# Fitting a minibinder to an Acidaminococcus RNase P protein

How does a helical binder hold a surface that mixes greasy side chains, exposed backbone and positive charge? The ribonuclease P protein component from Acidaminococcus poses this problem, with nonpolar patches on its strands and lysines and arginines nearby. A partner has to cover the former without stranding polar groups away from water.

Target sequence: MPRKNTYTQAHRVKAHEDFQKIHDKGQSVVDGYGVFYFLPSPHDHSQLGTAVGKKLGNAVLRNKIKRRMRETFRQHQYRLKKPVSIVWVARRRLAHAPFAMYETVFLRLAKKAGLL

Starting binder, a 94-residue minibinder: HEEEEKEKDERQERGAKFIVKFLRETLDFDDEGIKIAEKFFKDLKKWDKNPKDKKLKKKFEKSAEAFKNYLIKVLDDEENAEFIVNFSAIIFLQ

Structure prediction before any mutation:
């Protein structure tokens, strides 16, 4: 339930891993609907953070966008060729898009990032 | 030894610049938010160099909390604010 020691996890990544193996830098890809920021996952599985700024709309709309992003990630993360940590930033155009577009955007950004 | 430490410092600086760019350009952080993020990286660097120093650890935890709180202000989302703080630390420490 509470994630009391989340930045402690960051320190544990440094302590647990072969220091030489964490040499990739974060990267980003963008399209008209969103941005992926990504790096290799410190875990054996992929992770998603959603960034839906308050300027995109009220809490109801923002929660809807996040829910759709998370569902899209759950459905399609098996396609990612390596565990990755992704921050998916919503742009305004995604807020107005039908749910079907979320899959298109996720796969397009993932392809641009070389994650597929 | 001195060359390896210089390379680590340069890597960490690149990681911090990458995150600052992300915060400014995609999350619309203003100068106050960037200053908070930069203090987060400064304190993390100091503690990373002296990981057994409990005073440096507490200083870092304070600036990490400040960074998280600013992200909560921008996102209205504590879980994803925490995720981004950790994401930033991992990029910096790699």

All structures here are computer models, and every binding outcome is a prediction drawn from them, not a measurement.

## D48S

Q: Binder D48, in helix 2, packs against target K14 and forms a salt bridge with it. Is D48S predicted to make a weaker binder?

A: Not weaker, just about equivalent. Serine has no lasting contact with the target, so the salt bridge appears dispensable. The starting design stays.

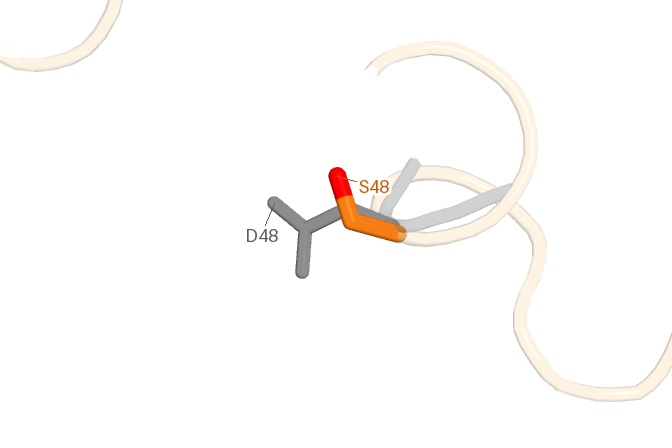
D48S, with the old binder overlaid on the new pose and no target residue near enough to draw; close-ups show old side chains in gray, new ones in orange and target residues in blue. Each close-up shows one of several predicted models, with close polar atoms joined by dashes; the description keeps to bonds found in a majority of the models.

## F87D

Q: Binder F87, in helix 4, lies against target Y37, F38, L39, S85 and V87. Should the F87D candidate bind less or more avidly?

A: Far less avidly, by prediction. Aspartate touches L39 and hydrogen-bonds to S85 but leaves the rest of the patch, and helix 2 loses contacts too. A small, charged group probably suits this largely nonpolar surface poorly. F87 stays.

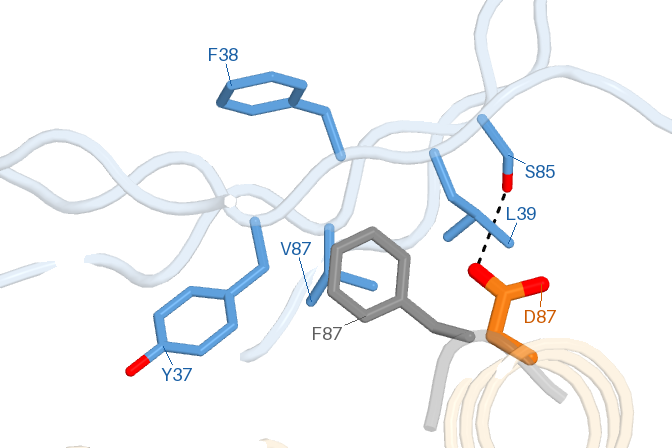
F87D beside target Y37, F38, L39, S85 and V87.

## F87M

Q: F87M puts a flexible, nonpolar chain on the patch that the ring covers. Should this candidate bind worse than the best design so far?

A: Yes, it is predicted to be worse, and is dropped. Methionine reaches the same target residues, so the contacts alone do not explain the loss. A flat, rigid ring may cover them more snugly.

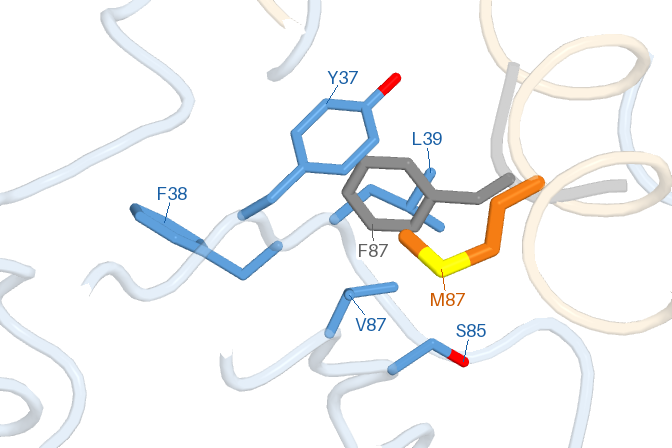
F87M beside target Y37, F38, L39, S85 and V87.

## T26S

Q: Binder T26, in helix 1, rests on target Y37 and V89. Would T26S strengthen the modelled grip?

A: Yes, it strengthens it. Serine keeps that packing and adds a hydrogen bond to Y37, while binder F18 gains contact with target S28. Losing the methyl group may let the hydroxyl find a better angle. This swap is carried forward.

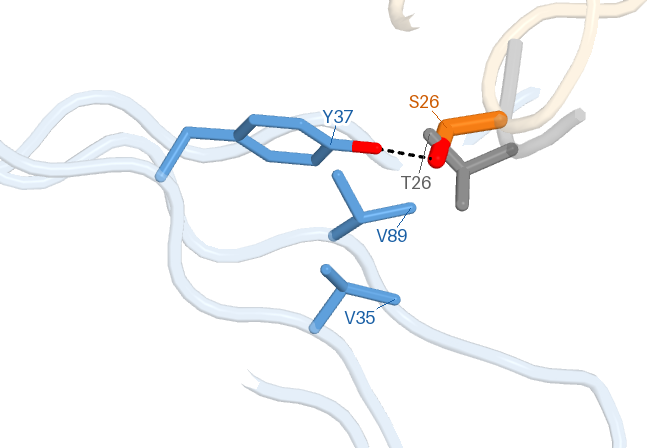
T26S beside target V35, Y37 and V89.

## F22M

Q: One turn away, binder F22 now touches target Y37 and V87. Does F22M improve or worsen predicted binding?

A: It improves it. Methionine retains only Y37, and binder F18 loses target S28, so the contacts offer no clear reason. Perhaps a slimmer, flexible chain settles more easily against the tyrosine. The best design so far becomes T26S+F22M.

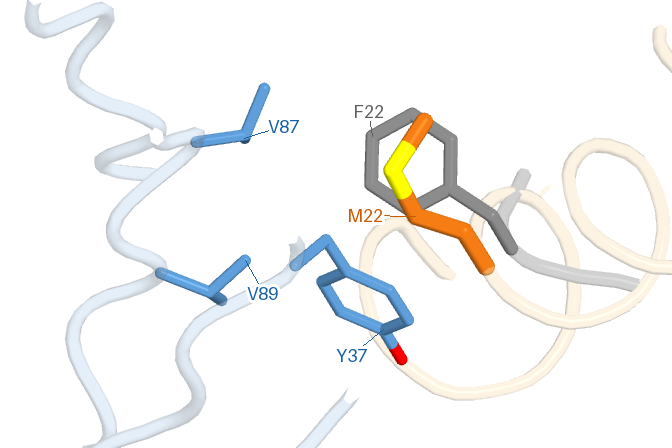
F22M beside target Y37, V87 and V89.

## I90R

Q: Binder I90, in helix 4, packs against target A10, L39 and P42. Does I90R give the target a stronger partner?

A: Yes, a stronger one in the prediction. Arginine preserves the packing and hydrogen-bonds to target S85 and the backbone of P40. Its hydrocarbon stem probably stands in for isoleucine while its tip reaches polar groups. The swap joins T26S+F22M in the best design so far.

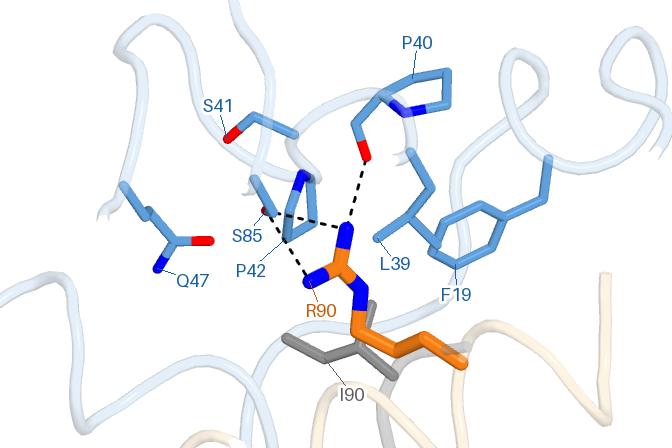
I90R beside target F19, L39, P40, S41, P42, Q47 and S85.

## M22Y

Q: Binder M22 leans on target Y37. Is M22Y expected to make a weaker binder?

A: Yes, a far weaker one. Tyrosine also packs on Y37, so no lost contact accounts for the drop. Its stiff, bulky ring may be hard to accommodate. M22 stays.

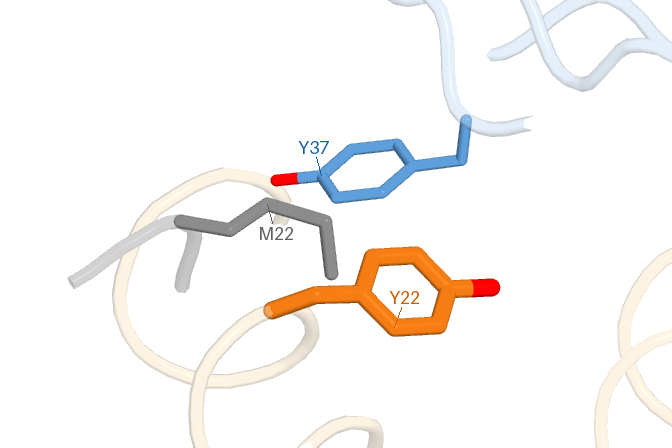
M22Y beside target Y37.

## E79D

Q: Binder E79, in helix 4, has no persistent target contact. Should the E79D candidate bind less or more avidly?

A: About equally avidly, by prediction. The shorter acid also stays clear of the target, which may be why it matters little. A backbone hydrogen bond between binder V74 and target K54 disappears without evident cost. E79 stays.

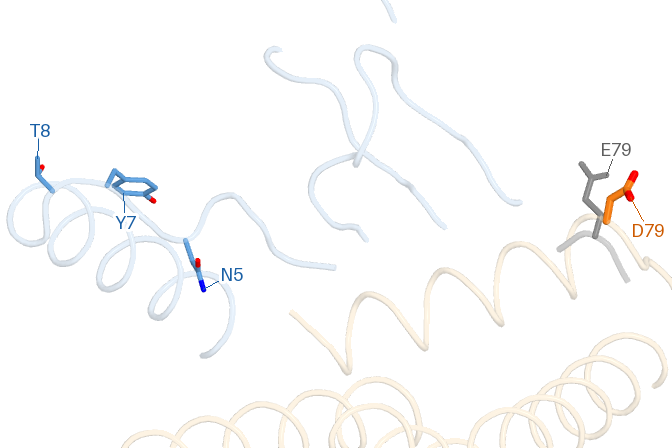
E79D near target N5, Y7 and T8.

## F83Y

Q: Binder F83, in helix 4, covers target Q47, L48, G49 and V87. Should F83Y bind worse than the best design so far?

A: No, it is predicted to be about the same. Tyrosine keeps the packing, adds I86 and hydrogen-bonds to the target backbone at Q47 and I86, while the V74–K54 bond is lost. The new bonds may only repay the cost of taking a hydroxyl out of water. F83 stays.

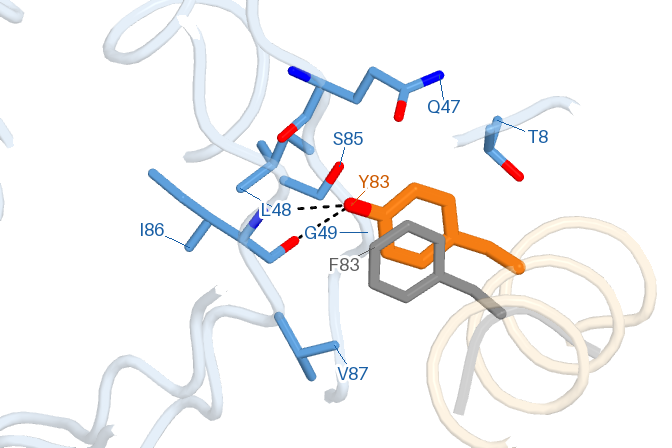
F83Y beside target T8, Q47, L48, G49, S85, I86 and V87.

## M22W

Q: Binder M22 packs on target Y37. Would M22W strengthen the modelled grip?

A: No, it weakens it greatly, although tryptophan touches both Y37 and target V87. Phenylalanine, tyrosine and tryptophan all fare worse than methionine here, which suggests limited room for a rigid ring. M22 stays.

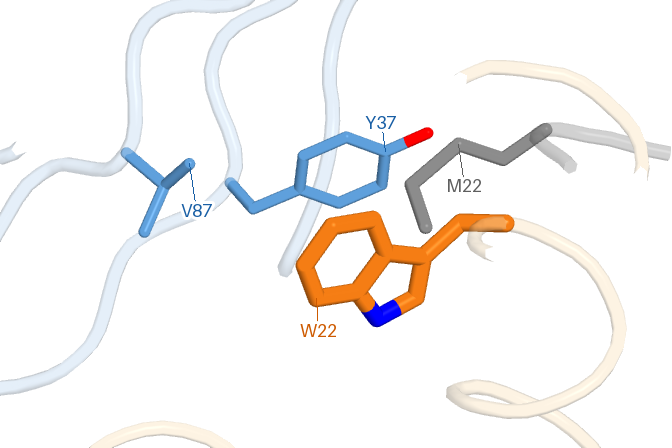
M22W beside target Y37 and V87.

## F87Y

Q: Binder F87 still covers target Y37, F38, L39, S85 and V87. Does F87Y improve or worsen predicted binding?

A: Neither; it looks neutral. Tyrosine gives up S85, keeps the other packing and hydrogen-bonds to the F38 backbone. Given the losses with aspartate and methionine, the ring seems to be what counts. F87 stays.

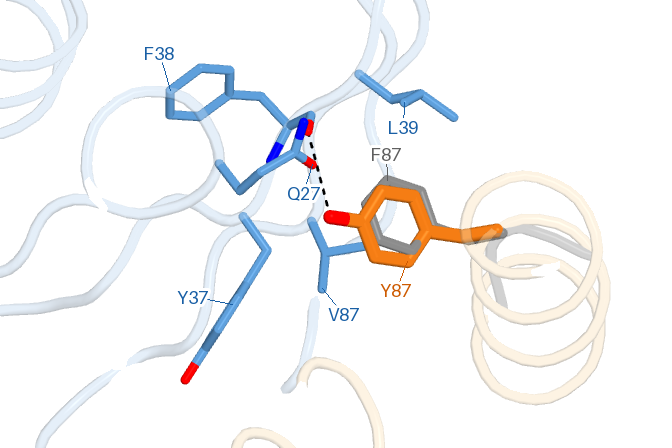
F87Y, with the old binder overlaid on the new pose, beside target Q27, Y37, F38, L39 and V87.

## D76G

Q: Binder D76, in the loop before helix 4, packs on target K54 and forms a salt bridge with R62. Does D76G give the target a stronger partner?

A: No, an equivalent one in the prediction. Glycine only grazes those residues. The charge pair may be worth little because water competes for both partners. D76 stays.

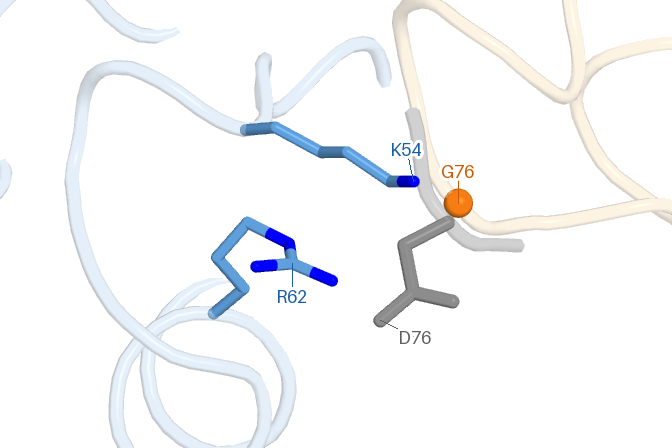
D76G beside target K54 and R62.

## E82R

Q: Binder E82, in helix 4, has no lasting target contact in the best design so far. Is E82R expected to make a weaker binder?

A: Not weaker, just comparable. Arginine finds no regular partner either, so the charge reversal probably goes largely unfelt. E82 stays.

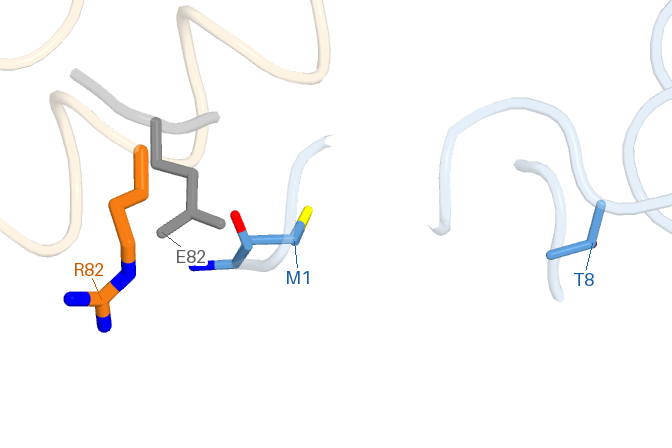
E82R near target M1 and T8.

## N86Y

Q: Binder N86, also in helix 4, currently makes no steady target contact. Should the N86Y candidate bind less or more avidly?

A: The prediction is about equal. Tyrosine packs on target N5, T6 and A10, and binder W47 regains target H11, but the V74–K54 bond goes. Extra contact near the target's N-terminus seems to bring no net benefit. N86 stays.

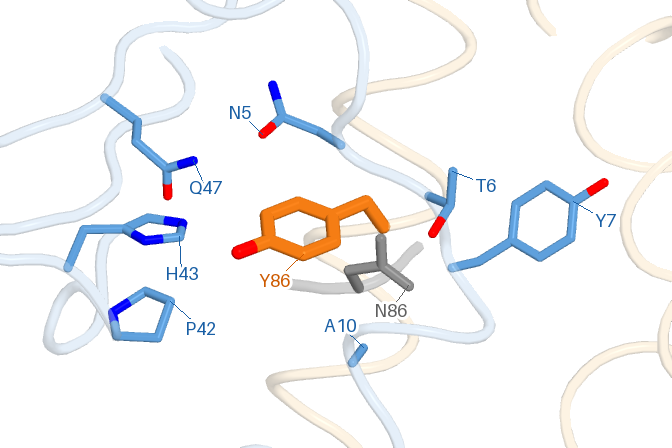
N86Y beside target N5, T6, Y7, A10, P42, H43 and Q47.

## E79R

Q: E79R reverses the charge of binder E79, which has no regular target partner. Should it bind worse than the best design so far?

A: No, the computed result is about the same. Arginine lies near the like charge of target R70, but water may screen the repulsion. E79 stays.

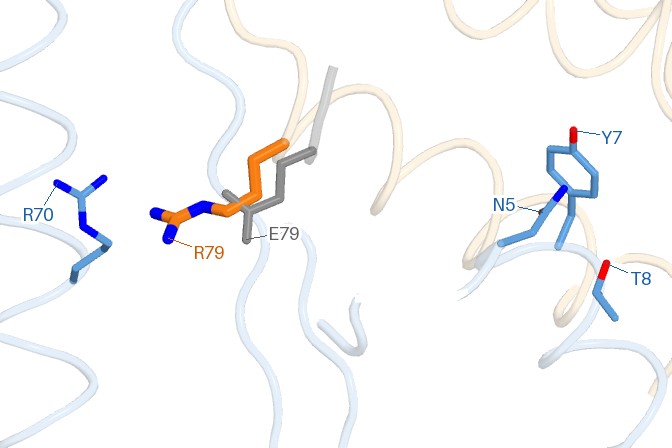
E79R near target N5, Y7, T8 and R70.

## L75Q

Q: Binder L75, in helix 3, packs against target A51. Would L75Q strengthen the modelled grip?

A: No, it weakens it. The pose shifts, and Q75 leaves A51 and hydrogen-bonds through its backbone to target K66. Binder L27 moves onto A51, while the V74–K54 bond and the hydrogen bond from binder N80 to the target T50 side chain are lost. Leucine's nonpolar contact probably helps hold this region in place. L75 stays.

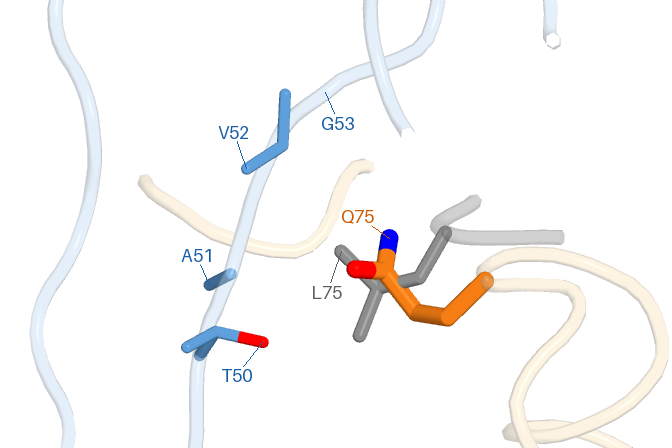
L75Q beside target T50, A51, V52 and G53.

## What this target wants

The best design overall is T26S+F22M+I90R. It is predicted to bind far better than the start, with a confidently modelled interface.

Final sequence: HEEEEKEKDERQERGAKFIVKMLRESLDFDDEGIKIAEKFFKDLKKWDKNPKDKKLKKKFEKSAEAFKNYLIKVLDDEENAEFIVNFSARIFLQ

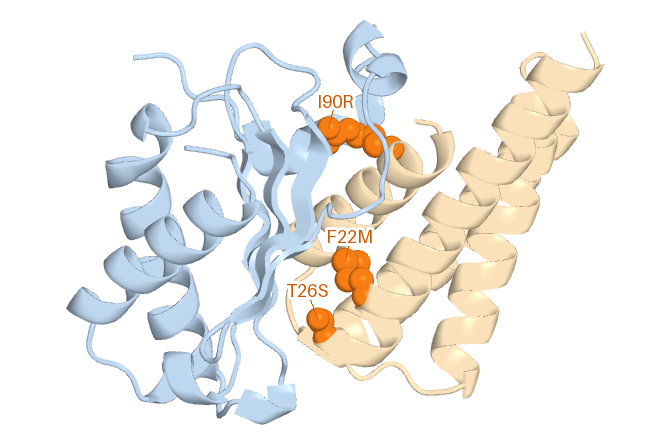
The final complex, with the target in pale blue, the binder in pale orange and the side chains that differ from the start as orange spheres.

The predictions favor a binder that covers the target's strands. Helix 4 carries aromatic rings at 83 and 87, where phenylalanine and tyrosine do about equally well. At 90, arginine combines packing on target L39 with hydrogen bonds to S85 and the P40 backbone. Against target Y37, helix 1 does best with flexible methionine at 22 and small, hydrogen-bonding serine at 26. Leucine at 75 supplies a nonpolar contact with target A51. Binder F18, N80, I84 and I91 also line the interface, but their importance is untested.

The predictions argue against rings at 22, aspartate or methionine at 87, and glutamine at 75. They are largely indifferent to removing the salt bridge at 48 or 76 and to the swaps tried at 79, 82 and 86. Side chains that fit the nonpolar patches appear to matter more than added contacts or charge pairs around them.